A phenylalanine flanked by arginines marks one side of the binding site on this target, a UspA domain-containing protein from Sphingomonas. Elsewhere in the site are a helix bearing isoleucine, alanines and histidine, and a polar stretch near the N terminus.

The target sequence is: MYKHLLLASDGTRESLVTLREGALIAKRFEATAHLLIIDPETASTRIAESHCAVERSAHSRELLDLGLSRLRQLGVKSTGELLRGEPVRLISERVGPLGIDLVVLGHRRQSFLDRWWSGANGGYIVDNVACSVLVVRDTISDEEFNCHLAAASAG

The starting design, a 91-residue minibinder, is: MEEKLRKLKEYAGMMNAEELYEAFYLFPEAVYYANDGLDEENYRLMDMFDEAEGNDARRREIFVEAALHNAVFFDSPWDAFEAELRKMLGL

Computed backbone of the complex, before any changes:
């Protein structure tokens, strides 16, 4: 039975949408959720920052606030943080102190998240955490998720 | 544009397979983070690049095409892209 979930995102709307399944799992098990947005430090993000560095940082923070608001609307006890750095390391450092028993990662076809979690960057997340890992896909529609939000508010 | 094409072909010729893989994703990944997503052409080019595994000549062509595509849609980041690419190559 899962009690403490970590929901990991790369700070994009696309990544947050894939984590809706994790939010609903947390709700179903009456578990806590820690939303971790990771702003990776890579050559690609340095290029992106040269174009819109201030806007990207503010965007990541806005998405963190949105994600936490959605979790609160579902009635899920939640915390969140925005960190910069290497994703696998940052996730593994949070699992122990927060008592995380399920890490939830998004996956989309040809998403850059796969390159973080699948060993493409020199390590598998499952080899670096001592808890279960769930890879979710984008299977929850806006309409379906909004129904869950509405039901939670009514209760 | 013609100067960027010449430079890209030169850079592509310098890269081994591992360097080419890393270099290919620099620009599309930057676009992804800057725009909160990618356009369909980038997804098509990524499919083509993946399918061309083991064919370095073809992957060099796809790298050039992708970098030019993104340079058109990303007015200001070319200098940053070139700087990161040169850093990766030890130039």

Nothing here is measured in the laboratory: structures and binding effects alike are computed predictions.

Binder helix 2 supplies most of the starting interface. Its Y25, E29 and Y32 lie against target F112, while its L26 and A30 meet target I47, which binder helix 5 also covers. In the loop after helix 2, binder D36 reaches the polar stretch. Each variant is made from, and compared with, the best binder so far, called the parent sequence.

The short version for D36E: likely no change in predicted binding. The aspartate rests against target T12, R13 and H59, hydrogen bonding to H59 and the R13 backbone. Glutamate, one methylene longer, only grazes target E14, and binder Y32 loses its hydrogen bond to target D10. The contacts do not explain why these losses are tolerated. The mutation is not kept.

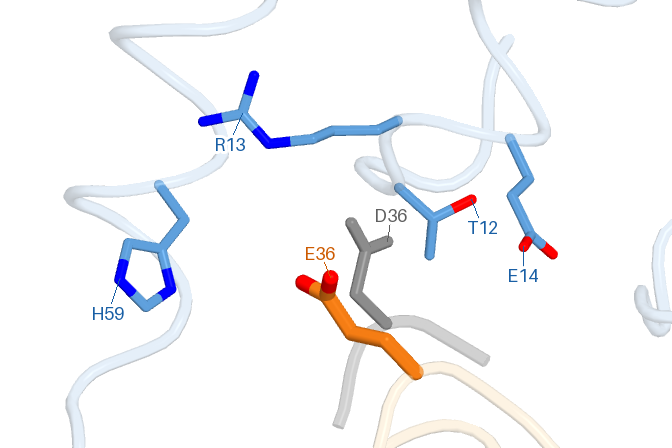
Binder D36E beside target T12, R13, E14 and H59, with the old side chain gray, the new one orange and target residues blue. Here and below, any dashes link polar atoms that lie close in one sampled model; the description keeps to bonds found in a majority of the models.

D36E+N55D+P77M leaves predicted binding essentially unchanged. Here the glutamate keeps the hydrogen bond to target H59, though the bond from binder Y32 to target D10 is again lost. Methionine 77 reaches target H51 as well as I47, and position 55 stays off the interface. Gains may offset losses, and the parent sequence stands.

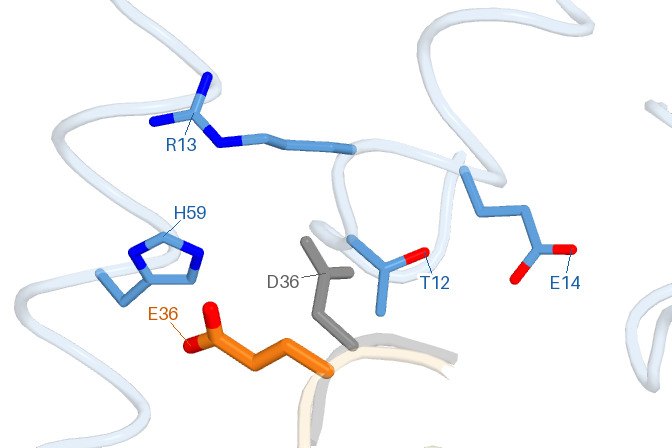
The D36E mutation of this variant, with target T12, R13, E14 and H59.

The binder with A34S+D36S+E84R is expected to bind far less avidly than the parent sequence. No reliable complex emerges, so only the old contacts offer clues. Binder E84 forms a salt bridge with target R46, which an arginine would probably repel. The serines also make the contact with target A48 more polar and remove the carboxylate beside target R13. Any of these could contribute.

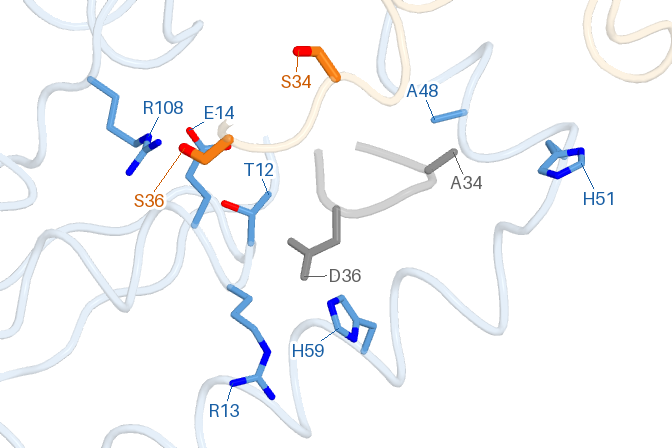
D36S and A34S laid onto the parent pose, near target T12, R13, A48 and H59.

For A34L, the short version is that modelled binding likely stays the same. Leucine keeps alanine's contact with target A48 and extends to H51, while binder D36 loses hold of target H59. There appears to be room for a larger side chain but no net reward, so alanine stays.

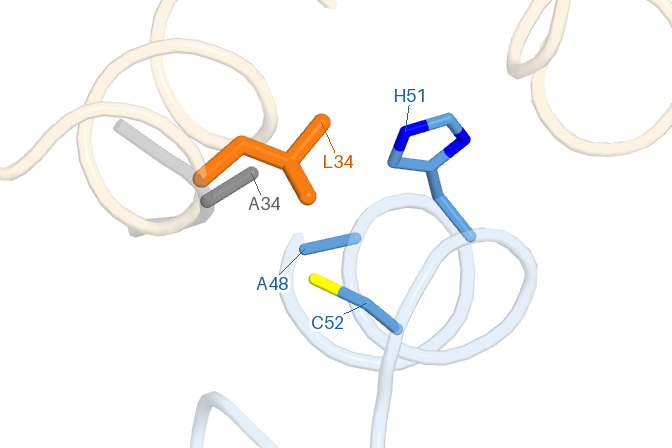
A34L with target A48, H51 and C52.

F81I makes no appreciable difference to predicted binding. The phenylalanine touches target I47, whereas the shorter isoleucine has no lasting contact. Binder F74 now meets that target residue, which suggests that neighboring hydrophobic groups can cover for one another. The starting design remains the parent sequence.

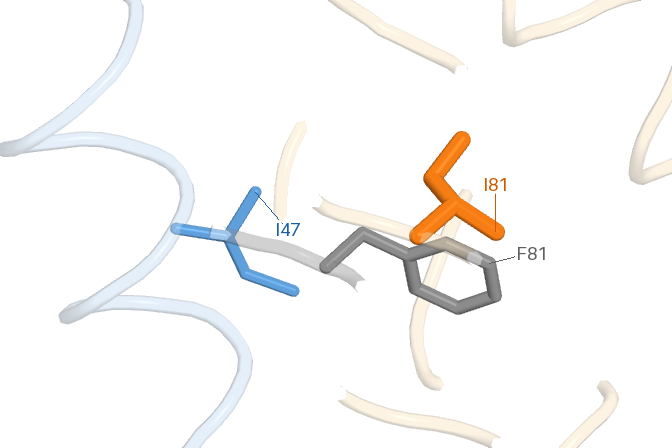
F81I with target I47.

With A30T, the binder is predicted to bind more avidly than the parent sequence. Alanine lies against target S44 and I47, and threonine against I47 and A48. Binder E29 gains a hydrogen bond to target S44, and binder Y32 and A34 reach target E14 and C52, respectively, although binder L26 and E84 leave target I47. The small branched side chain may seat helix 2 more favorably. A30T is carried forward.

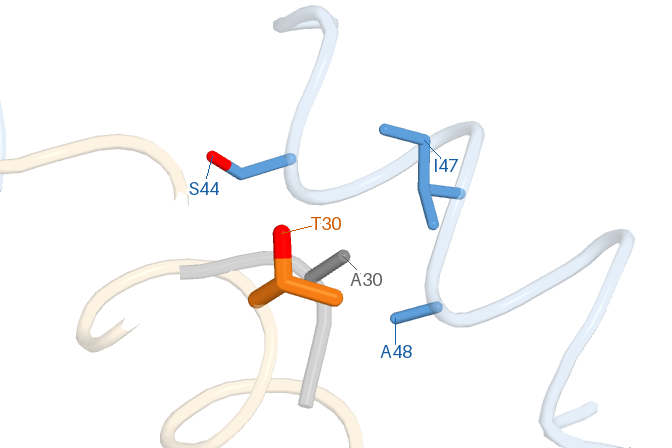
A30T with target S44, I47 and A48.

The short version for T30A+P77A+A80V: likely worse binding, by prediction. Position 30 returns to its earlier contacts, undoing a favorable mutation. Binder P77 sits against target I47, H51 and C52, but alanine only skims this surface. Valine 80 keeps target I47 and trades H51 for R46 and S50. Hydrogen bonds to target S44 and D10 also disappear. The cost cannot be assigned to one mutation, and the variant is dropped.

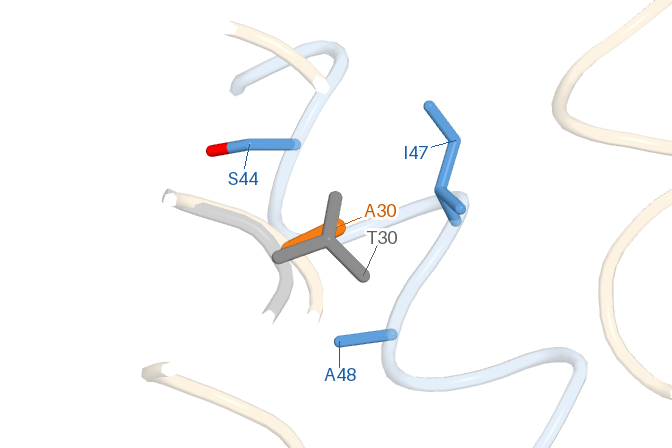
T30A with target S44, I47 and A48.

E40Q+S76Y+A80Y greatly weakens predicted binding, leaving no dependable model of the complex. In the parent sequence, binder E40 pairs with target R108, binder S76 hydrogen bonds to the backbone of target H51, and binder A80 fits against target I47 and H51. Glutamine cannot preserve the salt bridge, and the tyrosines may be too bulky where the helices approach closely. None is kept.

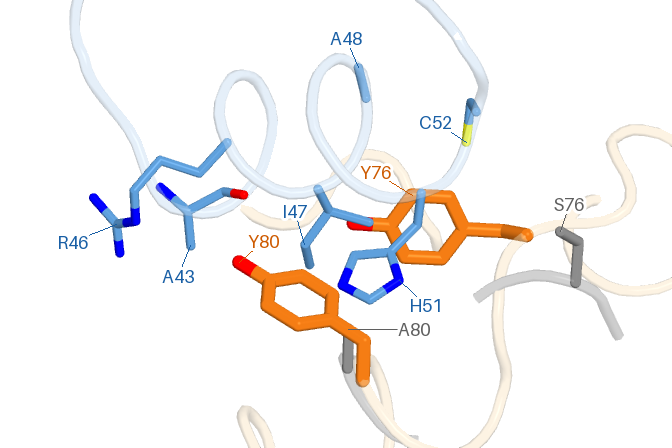
A80Y and S76Y laid onto the parent pose, near target R46, I47, H51 and C52.

The binder with Y33V+A34M+F73Y+E84D is expected to bind much less avidly than the parent sequence, which is retained. Its placement is uncertain. Binder Y33 ordinarily spans target D10, T12, P40, T45 and R56, a surface valine could hardly cover. Shortening binder E84 may strain its salt bridge with target R46, and positions 34 and 73 both grow beside target C52. These effects cannot be separated.

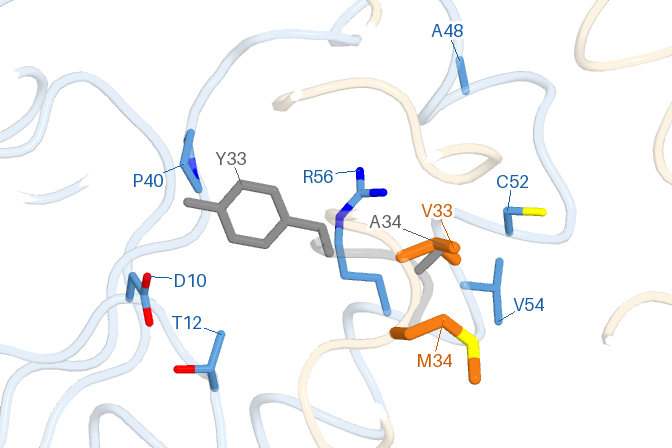
Y33V and A34M with target D10, T12, P40, C52 and R56.

In short, the prediction for L26F+R44N+D50S is far worse binding. The variant has no trustworthy bound arrangement and is set aside. Binder L26 lies close to target A43 and S44, where a rigid ring may fit poorly, and serine may not reproduce the hydrogen bond from binder D50 to target S111. Binder R44 has no persistent contact to lose.

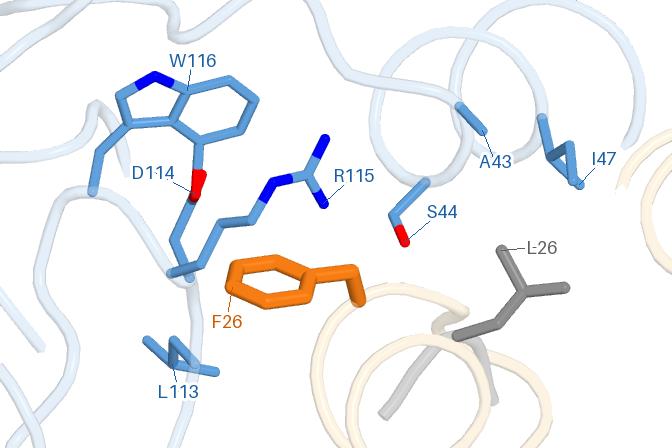
L26F laid onto the parent pose, near target A43, S44, I47 and R115.

K9R+P28M+T30A+A80V strengthens predicted binding. Position 9 stays away from the target, while methionine 28 just reaches target F112, which proline did not. Alanine 30 trades target A48 for S44, and valine 80 trades target H51 for S50, both keeping I47. Binder L26 regains target I47, and binder Y25 meets target S111.

Because T30A and A80V also appear in an unfavorable variant of the same parent, the difference lies in adding K9R and P28M, retaining P77, or both. One plausible inference is that helix 2 benefits from losing a proline, which cannot donate a backbone hydrogen bond. All four mutations enter the parent sequence.

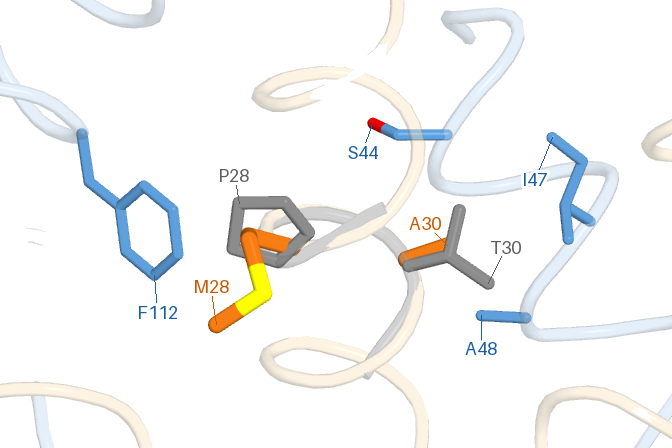
T30A and P28M with target S44, I47, A48 and F112.

The binder with G13E is predicted to bind about as avidly as the parent sequence. Neither residue at this helix 1 position engages the target. Glutamate generally suits a helix better than glycine, and binder Y33 picks up target P40, but no advantage results and glycine stays.

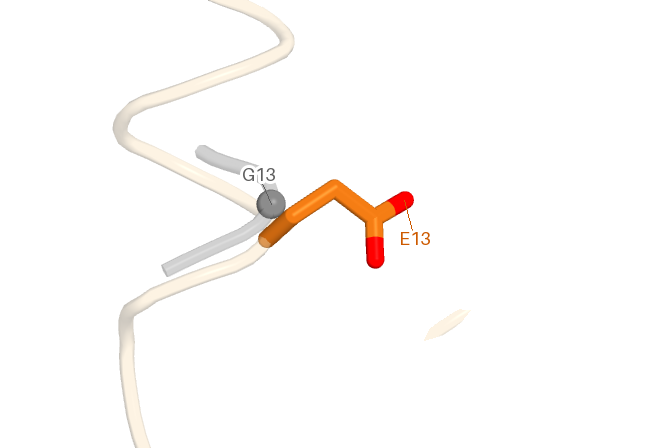
G13E, with no target residue close enough to be drawn.

The short version for F63L: computed binding is likely unchanged. This position in binder helix 4 has no lasting target contact with either side chain. Binder Y33 gains target P40 and binder F73 gains target A48, apparently to little effect. The parent sequence is retained.

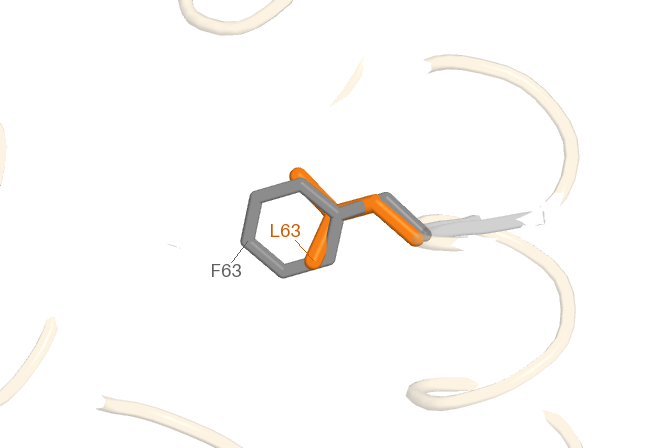
F63L in the binder, with no target residue near enough to show.

M28V+A34M+D36L+Y43Q sharply weakens predicted binding. In the parent sequence, binder D36 forms a salt bridge with target R13 and hydrogen bonds to target H59 and the backbone of R13 and E14. Leucine merely rests against target R56 and H59. Binder Y43 hydrogen bonds to target E14 and lies along R108 and R109, whereas glutamine only brushes target R109 and Q110. Since the new residues at 28 and 34 maintain or extend their packing, the losses at 36 and 43 are the likelier causes. The variant is discarded.

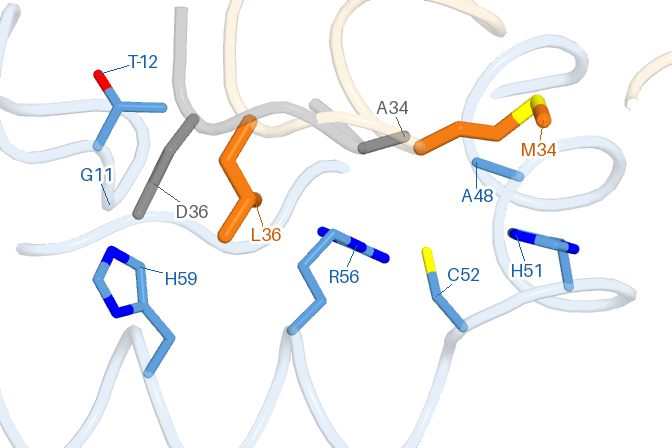
D36L and A34M with target T12, A48, H51, R56 and H59.

With L26I+A30V+Y32F+D36E, the binder is expected to bind far less avidly than the parent sequence, which again stands. The complex cannot be modelled with confidence. Phenylalanine lacks the hydroxyl through which binder Y32 bonds to target D10 and T12, and beta-branched residues at 26 and 30 may together crowd target S44 and I47. D36E is tolerated in the starting design, but the aspartate now has a richer network to lose. No single cause is isolated.

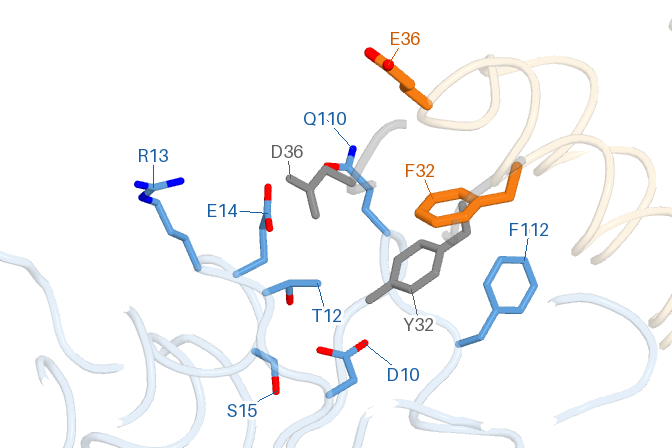
Y32F and D36E with target D10, T12, R13, E14 and F112.

For A57E+F63L+P77A, the short version is likely better binding in the model. Binder positions 57 and 63 remain off the interface, and alanine 77 only skims target I47, S50 and H51, where proline sat against I47 and H51. The gains lie elsewhere: binder M46 makes a backbone hydrogen bond to target R109, and binder Y33 and F73 reach target P40 and A48, respectively. F63L alone gives those same packing gains without benefit, so A57E, P77A or the combination presumably matters. Given its earlier appearance in an unfavorable variant, P77A may depend on context. All three are carried forward.

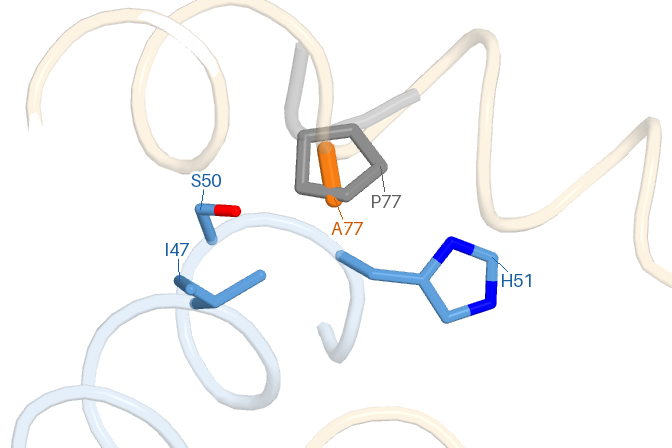
P77A with target I47, S50 and H51.

E22D+Y33E+D47E+F73L severely weakens predicted binding, and no credible pose is found. Binder E22 and D47 form salt bridges with target R115 and R109, respectively, and the replacements keep the charge but alter the reach. Glutamate at 33 removes a broadly packed ring and may put negative charge near target D10. Leucine at 73 offers less surface to target I47, A48 and H51. The individual costs are unknown, and none of these mutations is kept.

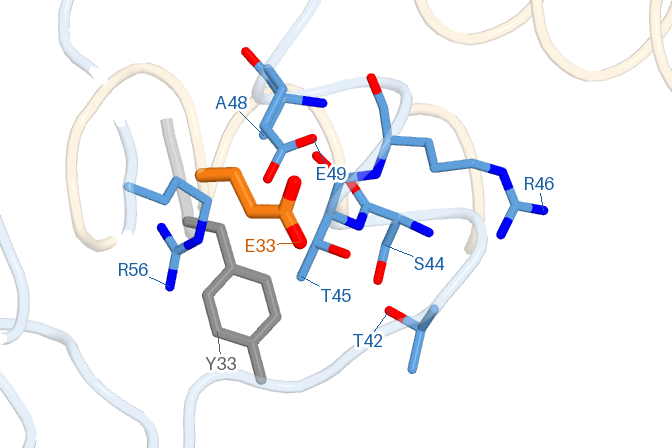
Y33E laid onto the parent pose, near target S44, T45, E49 and R56.

The best design overall is the starting design with K9R+P28M+A57E+F63L+P77A+A80V. It is predicted to bind far better than the start, through a confidently modelled interface.

Its sequence is: MEEKLRKLREYAGMMNAEELYEAFYLFMEAVYYANDGLDEENYRLMDMFDEAEGNDERRREILVEAALHNAVFFDSAWDVFEAELRKMLGL

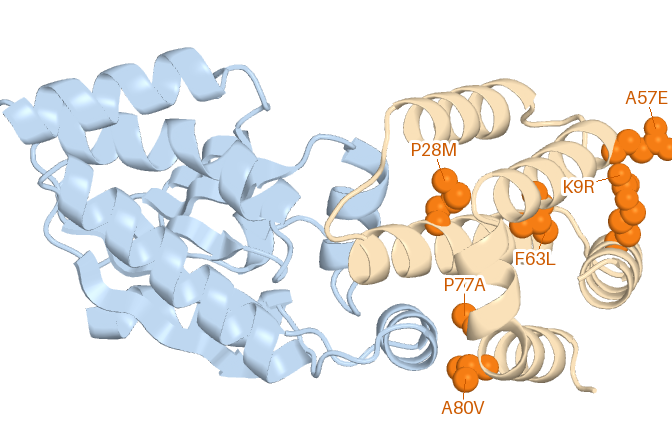
The whole final complex, with the target pale blue, the binder pale orange and side chains that differ from the start as orange spheres.

Against this target, the predictions favor a binder with an aromatic face on helix 2. Binder Y25 and Y32 lie on target F112, helped by binder M28, L38 and M46. Binder Y32 also hydrogen bonds to target D10 and T12, and binder Y33 covers the adjoining surface. Target I47 is met by hydrophobic side chains at binder positions 26, 73, 80 and 81, with a small residue, alanine or threonine depending on context, at 30.

Around these patches, the favored design pairs acids with the target's arginines: binder E22 and E29 with R115, D36 with R13, E40 with R108, D47 and D50 with R109, and E84 with R46. Binder Y43 adds a hydrogen bond to target E14. Leucine at 34 and isoleucine at 81 are tolerated without gain, and replacing the prolines at 28 and 77 accompanies predicted improvement in particular combinations.

The changes to avoid are inferred from variants with several mutations, so each is a caution. The predictions disfavor combinations that replace the tyrosines at 32, 33 or 43, neutralize or reverse the interface acids, or put large rings at 26, 76 and 80, close against the target helix that carries I47.